The target is the cell envelope biogenesis protein LolA from an unclassified Devosia.

Target sequence: MATSLVLPATLSLAQEEPRRLTEEEIALINAISAHNSQIRTMAGRFNQIDTQGYRAEGTFYLARPGKIRFRYDPPSRQEIMSIGQGFYVIDRKEKTQYAYPQDKIPLRQFLDEKIDLLRAGLVAISQSDAYLELTLQDETPAGTVRIALVFDKESQELVQWVLTSPDGSELTFSLYDVEKDVAIPASYFYLNINDYNKIDAPE

Starting nanobody sequence: QVQLQESGGGLVQPGGSLRLSCAASGTTISNKLMGWYRQAPGKERELVASIFMFVFILYAESVEGRFTISRDNVKNTLYLQMNSLKPEDTAMYYCRDLWTNSWGQGTQVTVSS

Co-folded model of the target and the binder:
């Protein structure tokens, strides 16, 4: 279309609509969705890096549907948990909790019982020889947020995601040493929220 | 020692705007759980907005759509942009580092009709 060539501020005028996908791209997205839907659990390591170069690492556990836990390495006592009760950030030392609506987290579409990335708010696709990158868009109280999911094309598995805020700040999570379909005790996804003080109290 | 210093309060007409700033020292606010609270005379202090990382943002229902929390990690500063201000927004506004339970001294916002 000639209109995309004459719009120098194309990002704002693209209307968040993806370009027409090729049959090959649709097949790739569907294959990756189907493959990941069959993986019921994952456990491994994560690395986190932000735009400012702050780095953190830890272990993660995932159980489909809807459950994921990030446990940061010591000396941090923080954990991020999406569980059946909600999404929580806790500090095990300070005994504090921050609760966020589980249905508003950026990674939620990847945590579904049946993953359908074509219908998950897809606004961009990019690929290299080894990787497929799918950018999903979400509207939040902070504004428009994007999550770029990066899949290894050979294994079809998620290796990284990048959260992009409306102001362009990025937060990258990378997964490594991942084991699939391993037994994870149910207690790993349990939180007794009464043990943790809510942040909305001033004390 | 963590120190938080708010600024940007003042007197404003209904419908006006203010931007509050919270300069942090003795800590780095990058990826920390930070929040803005307010306390009107005779009322309990209440959470106005919180931010964990740049993505996990919560607002009190009374301010959603009008207030925006953000931060600048280079300047180590937390912000609250307050638009469409109403008389009921009149309060002392406090910055809080929620992990260390550290508070600023507060900055007064007064919206006069």
């Amino acid at each position: 279309m000639a209109t995309s060539l004459v719009l120098p501020a194309t990002l704002s005028l693209a209307q968040e609509e993806p370009r027409r996908l090729t049959e090959e791209e649709i097949a790739l997205i569907n294959a990756i969705s189907a493959h990941n839907s069959q993986i019921r659990t994952m456990a491994g390591r994560f690395n986190q890096i932000d735009t400012q170069g702050y780095r953190a690492e830890g272990t993660f556990y995932l159980a489909r549907p809807g459950k994921i836990r990030f446990r940061y390495d010591p000396p941090s006592r923080q954990e991020i948990m999406s569980i059946g009760q909600g999404f929580y950030v806790i500090d095990r030392k300070e005994k504090t909790q921050y609760a966020y609506p589980q249905d508003k987290i950026p990674l939620r579409q990847f945590l579904d019982e049946k993953i359908d990335l074509l219908r998950a708010g897809l606004v961009a696709i990019s690929q290299s020889d080894a990787y497929l990158e799918l950018t999903l868009q979400d509207e939040t109280p902070a504004g428009t947020v994007r999550i770029a999911l990066v899949f290894d094309k050979e294994s079809q598995e998620l290796v990284q995601w990048v959260l992009t805020s409306p102001d362009g700040s990025e937060l990258t999570f990378s997964l490594y040493d991942v084991e699939k379909d391993v037994a994870i005790p149910a207690s790993y996804f349990y939180l007794n929220i009464n043990d943790y003080n809510k942040i909305d109290a001033p004390e | 020692q963590v120190q938080l210093q708010e600024s940007g309060g003042g007197l404003v007409q209904p419908g006006g705007s203010l931007r509050l700033s919270c300069a942090a020292s003795g800590t780095t606010i990058s990826n920390k759980l930070m929040g803005w609270y307010r306390q009107a005379p005779g009322k309990e202090r209440e959470l106005v907005a919180s931010i964990f990382m740049f993505v996990f943002i919560l607002y009190a229902e009374s301010v959603e759509g009008r207030f925006t929390i953000s931060r600048d990690n280079v300047k180590n500063t937390l912000y609250l942009q307050m638009n469409s201000l109403k008389p009921e927004d009149t309060a002392m506004y406090y910055c809080r580092d929620l992990w260390t339970n550290s508070w600023g001294q507060g900055t007064q916002v007064t919206v006069s009709s």

Every structure and binding effect described here was computed rather than measured.

Round 1 made the edit W99L in the binder's CDR3, and predicted affinity rose sharply. The starting design had no reliably modelled pose. With leucine, the binder settled against target Val89, Ile90, Asp91, Thr96 and Gln97, and Leu99 formed a backbone hydrogen bond to Thr96. These strands probably accommodate a compact aliphatic side chain more readily than a broad indole ring. This design became the reference, the running best on which further edits were made.

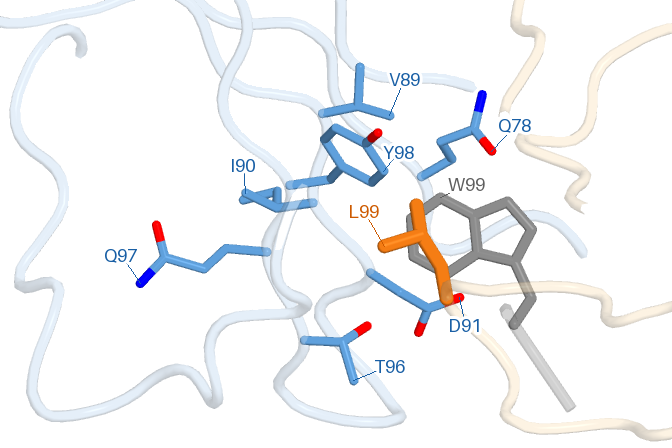
W99L beside target Val89, Ile90 and Thr96, with the old side chain gray, the new one orange and target residues blue. Here and below, any dashes link polar atoms that lie close in one sampled model; the discussion ignores those that don't recur across predictions.

In round 2, L99Y was predicted to weaken binding greatly. The leucine's fit against target Val89 and its neighbours gave way to a complex with no dependable pose. Tyrosine thus resembled the original tryptophan, suggesting that large aromatic rings fit this site poorly. Leu99 stayed.

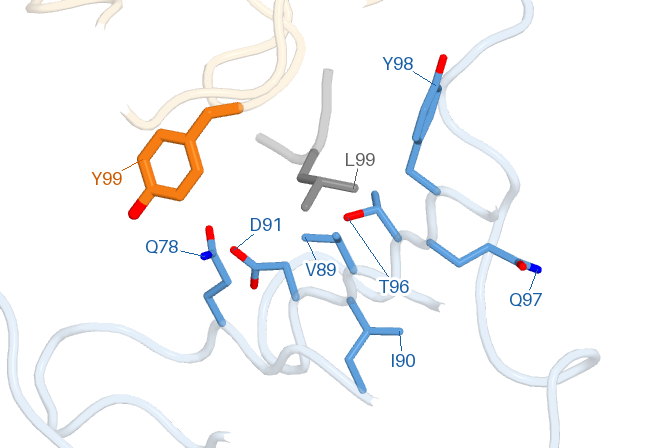
L99Y among target Val89, Asp91, Thr96 and Gln97.

Round 3 tried L98S, also in CDR3, and predicted affinity was essentially unchanged. Binder Leu98 had rested against target Tyr98 and Ile199, whereas the serine hydrogen-bonded to target Asp91 in a different pose. A polar contact may have offset the lost hydrophobic packing, although the change of pose makes that uncertain. The reference kept Leu98.

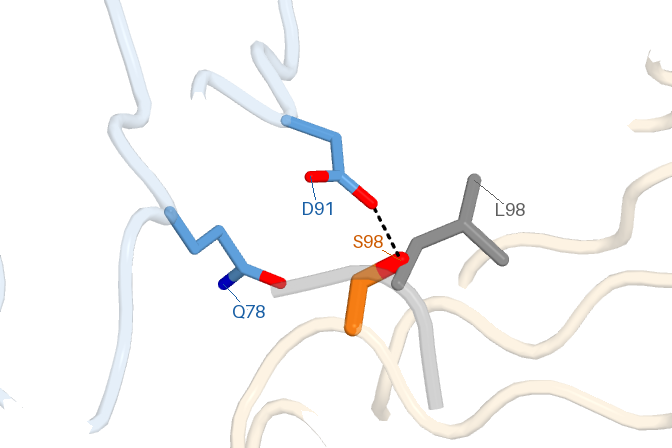
L98S near target Gln78 and Asp91, with the old binder laid onto the new pose.

The CDR2 edit F54S, in round 4, was predicted to strengthen binding. The phenylalanine had lain against target Ser165 and Ser169, which the new serine only grazed, and binder Leu47 gained contact with target Tyr98. A large hydrophobic ring probably gained little beside two small polar residues, and removing it may have let the binder seat better elsewhere. Ser54 entered the reference.

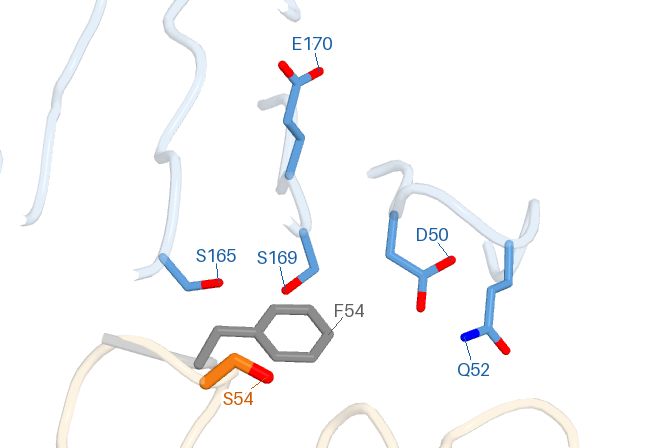
F54S next to target Ser165 and Ser169.

With L58F in round 5, predicted affinity fell steeply. Leu58 of CDR2 had reached target Tyr98, Tyr100, Pro101, Lys104 and Pro202, but phenylalanine retained only Pro202. Binder Leu47 also lost target Tyr98 and Ala201, and binder Leu99 lost target Asp91. Both side chains are hydrophobic, so shape was the likely problem: a flat ring could not stand in for a branched chain. The edit was dropped.

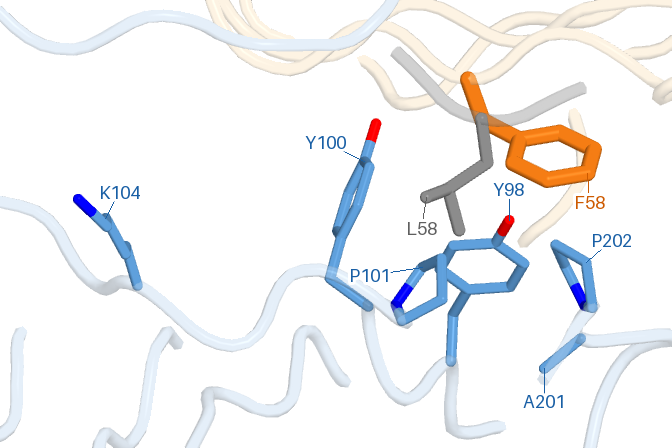
L58F with target Tyr98, Tyr100 and Pro202.

Round 6 combined M53L with L99W, a pair predicted to be very harmful. Binder Met53 had contacted target Ile80, Leu171 and Phe173, but the variant could not be placed with confidence. The return of tryptophan is a plausible cause, given round 1, though the effect of M53L was not isolated. Neither edit was kept.

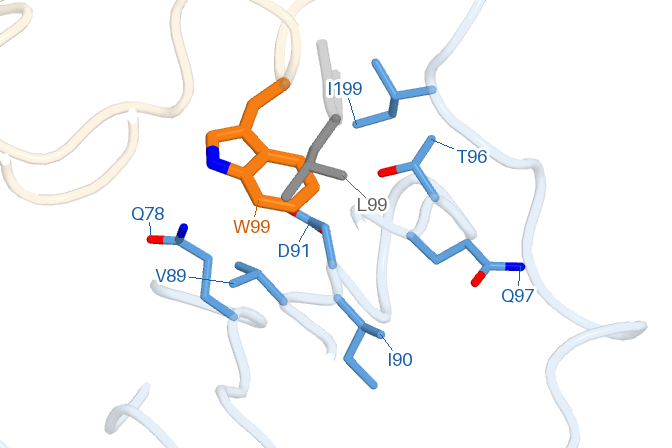
L99W beside target Val89, Asp91 and Thr96.

In round 7, F56I in CDR2 lowered predicted affinity. Isoleucine touched the same target residues as phenylalanine: Phe87, Tyr100 and Pro106. Elsewhere, binder Ser30 gained a hydrogen bond to target Asp50, while binder Leu99 lost target Asp91. These contacts do not clearly explain the decline, but a phenyl ring may match the aromatic and proline rings better. Phe56 remained.

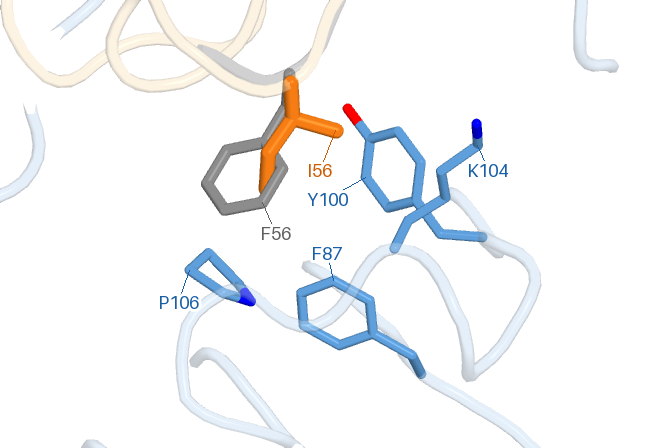
F56I against target Phe87, Tyr100 and Pro106.

Round 8 introduced N31A in CDR1, which was predicted to weaken binding severely. Binder Asn31 had hydrogen-bonded to target Gln48, leaned on Tyr54 and made a backbone hydrogen bond to Gln78. Alanine preserved only the backbone bond, and binder Leu47 and Leu99 also lost some packing. The amide side chain appeared to supply something a methyl group could not, and the reference retained it.

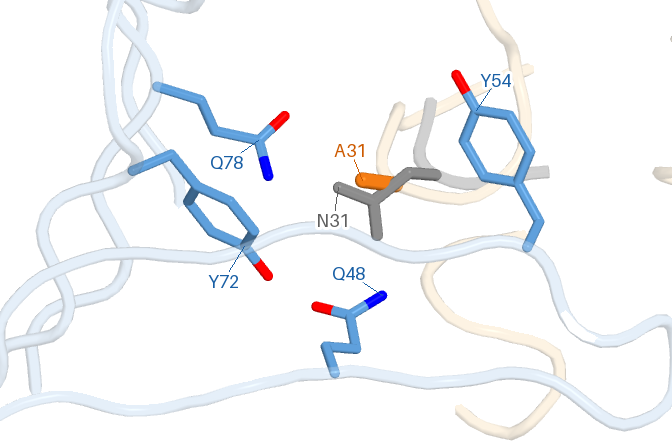
N31A among target Gln48, Tyr54, Tyr72 and Gln78.

L58Y followed in round 9 and brought a large fall in predicted affinity. Where leucine had nestled against target Tyr98, Tyr100 and their neighbours, tyrosine made no consistent contact. Binder Phe52 and Phe56 picked up some packing, but binder Asn31 lost target Gln48 and Tyr54. A poor fit in one loop seemed to disturb another, so Leu58 stayed.

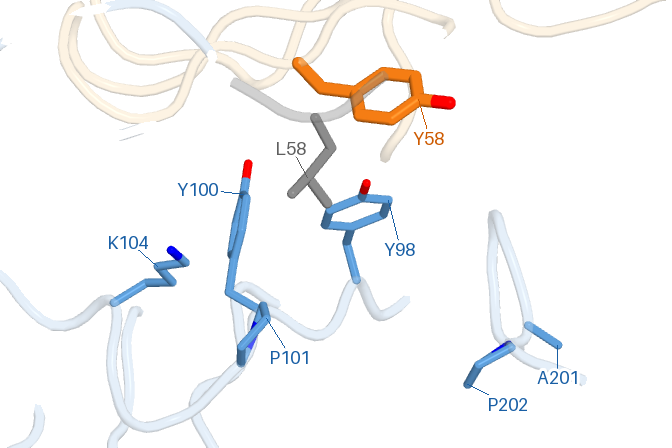
L58Y near target Tyr98, Tyr100, Lys104 and Pro202.

The edit in round 10, F56W, was predicted to be harmful. Tryptophan still met target Phe87, Tyr100 and Pro106, but the pose shifted. Binder Asn31 lost its hydrogen bond to target Gln48, and binder Met53 came away from target Ile80 and Phe173. The larger ring apparently kept its own partners at the expense of contacts elsewhere. The reference was unchanged.

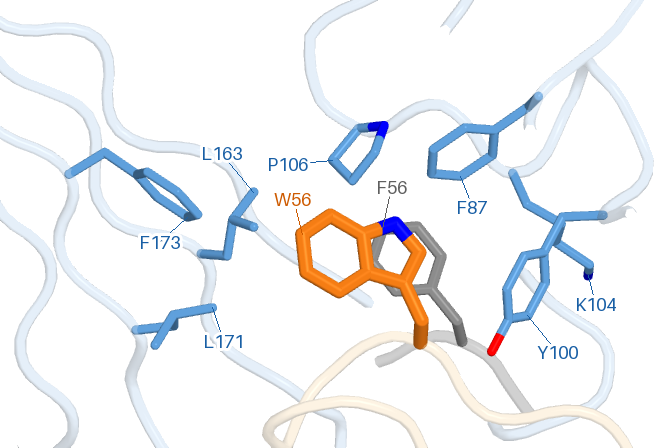
F56W with target Phe87, Tyr100, Pro106 and Phe173.

Round 11 tested N31R, and predicted affinity dropped sharply. Asparagine's bonds to target Gln48 and Gln78 had no counterpart to inspect, because no trustworthy pose emerged. Arginine is much longer and positively charged, and either property could have upset a site that suited a short neutral amide. It was discarded.

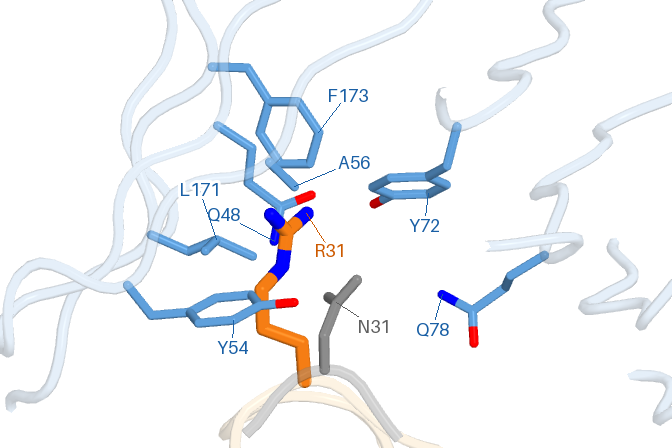
N31R near target Gln48, Tyr54 and Gln78, with the variant laid onto the earlier design's pose.

Together, F52I and L99N in round 12 were predicted to weaken binding greatly. Binder Phe52 had contacted target Gln78, Ile80 and Val89, with binder Leu99 also touching Val89, whereas the variant's placement was unresolved. Losing the ring, making position 99 polar, or both could have spoiled this largely hydrophobic packing. Neither edit could be blamed alone, and neither was carried forward.

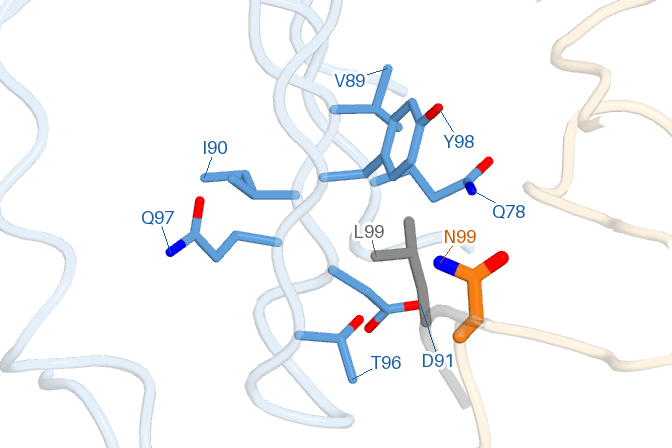
L99N beside target Val89, Ile90 and Thr96.

In round 13, N31E was predicted to be strongly harmful. Like alanine, glutamate kept the backbone bond to target Gln78 but lost Gln48 and Tyr54. Polarity alone therefore seemed insufficient. Glutamate is longer than asparagine, carries a charge and lacks the amide's hydrogen-bond donor. Asn31 stayed in the binder.

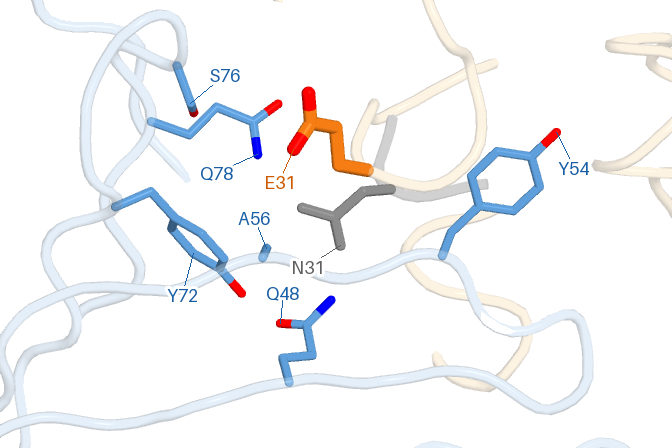
N31E among target Gln48, Tyr54 and Gln78.

Round 14 paired L33V in CDR1 with M53W in CDR2, and predicted affinity rose. Valine kept the leucine's contact with target Tyr98 and added Val89. Tryptophan kept methionine's target partners, Ile80, Leu171 and Phe173, and also reached Leu163, plausibly covering this hydrophobic strand surface more fully. Binder Asn31 gained a hydrogen bond to target Tyr72, while binder Leu99 lost target Asp91. The gain could not be assigned to either edit alone, and both joined the reference.

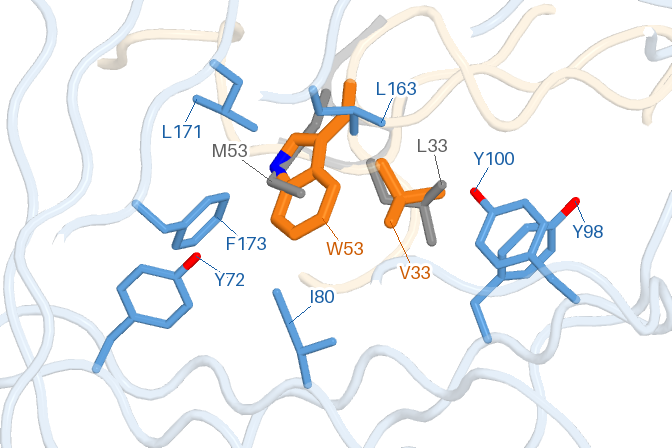
M53W and L33V with target Ile80, Tyr98, Leu163, Leu171 and Phe173.

Round 15 applied L58Y to this new reference, where it was predicted to weaken binding. Leucine had packed against target Tyr98, Tyr100 and Pro202, while tyrosine merely brushed the first two. Binder Tyr37 gained a hydrogen bond to target Asp200, but binder Leu47 lost target Ala201 and Pro202, and binder Glu61 lost its backbone bond with target Glu203. The ring again seemed a poor fit and was not kept.

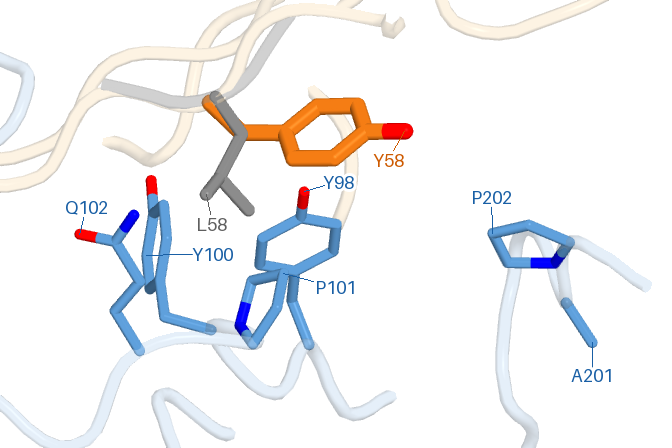
L58Y beside target Tyr98, Tyr100, Ala201 and Pro202.

Predicted affinity fell steeply in round 16 with N31D. Binder Asn31 had by then engaged target Gln48, Tyr54, Tyr72 and Gln78, but aspartate made only glancing contact with Gln48 and Gln78. Because the two side chains are nearly the same size, the comparison points to chemistry: the added negative charge, the missing donor, or both. The reference kept asparagine.

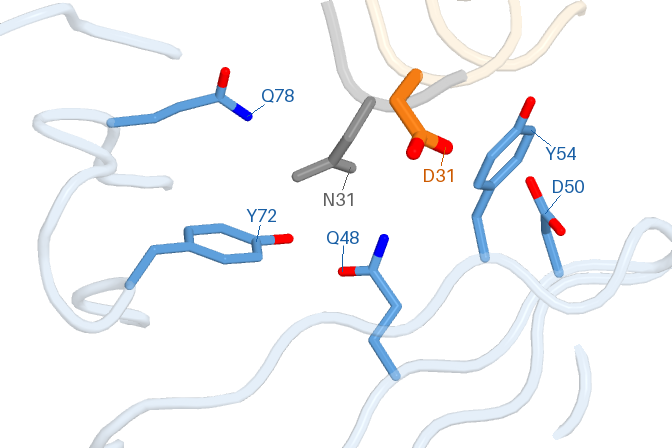
N31D near target Gln48, Asp50, Tyr72 and Gln78.

Round 17 made V55M and L58F, both in CDR2, and the combination was predicted to be harmful. Methionine touched the same target residues as valine: Val145, Leu163 and Ser165. Phenylalanine again held only target Pro202, and binder Leu47 and Ser50 lost packing. Round 5 makes L58F the likelier cause, leaving the effect of V55M unknown. Both were dropped.

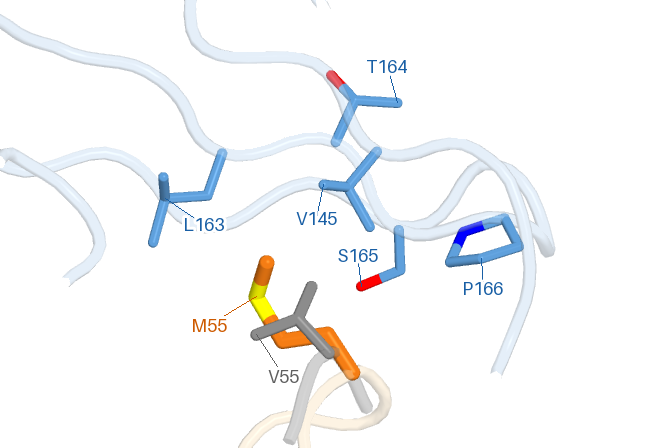
V55M against target Val145, Leu163 and Ser165.

In round 18, F52V was predicted to weaken binding substantially. Phenylalanine had spanned target Ile80 and Val89, whereas valine met Val89 and Tyr100, and binder Asn31 lost target Tyr54. Binder Trp53 and Phe56 gained contacts, but these apparently did not compensate. The ring's reach toward target Ile80 may be what mattered, and Phe52 was retained.

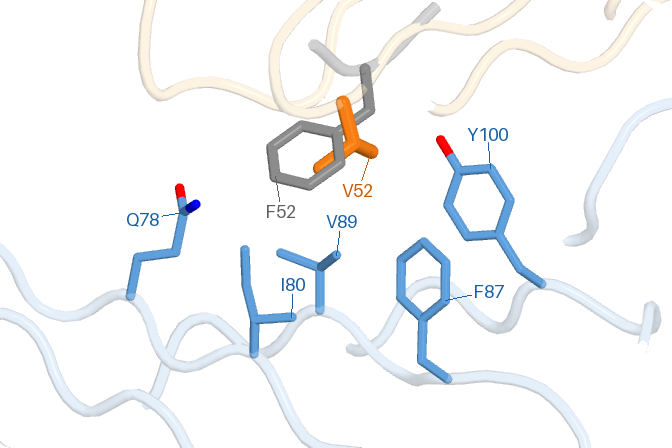
F52V with target Ile80, Val89 and Tyr100.

The best design overall was the reference from round 14. It carried L33V, M53W, F54S and W99L, had a confidently modelled interface, and was predicted to bind far more strongly than the start.

Final sequence: QVQLQESGGGLVQPGGSLRLSCAASGTTISNKVMGWYRQAPGKERELVASIFWSVFILYAESVEGRFTISRDNVKNTLYLQMNSLKPEDTAMYYCRDLLTNSWGQGTQVTVSS

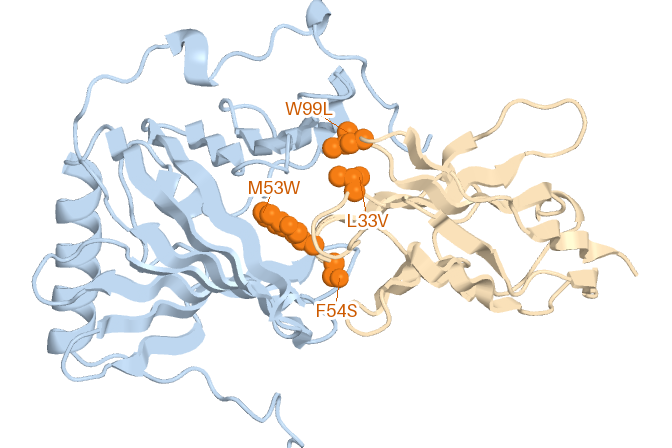
The whole final complex, with the target pale blue, the binder pale orange and side chains that differ from the start as orange spheres.

Against this target, the predictions favor hydrophobic side chains of well-matched shape alongside a precise polar anchor. The anchor is binder Asn31, a short neutral amide that bonds to target Gln48 and Tyr72. In CDR3, they favor the aliphatic Leu99 against the target strands around Val89 and Thr96. In CDR2, they favor Phe52 on target Ile80 and Val89, Phe56 on target Phe87, Tyr100 and Pro106, and the branched Leu58 on target Tyr98, Tyr100 and Pro202. Binder Trp53, over the hydrophobic patch around target Leu171 and Phe173, is favored in combination with binder Val33. A small serine is preferred to phenylalanine at binder position 54, where the target surface is polar.

In the binder, the predictions argue against alanine or charged residues at 31, aromatic rings at 58 and 99, shrinking 52 to valine, and exchanging Phe56 for either isoleucine or tryptophan. They support added bulk only where it extends the packing while leaving the other main contacts in place.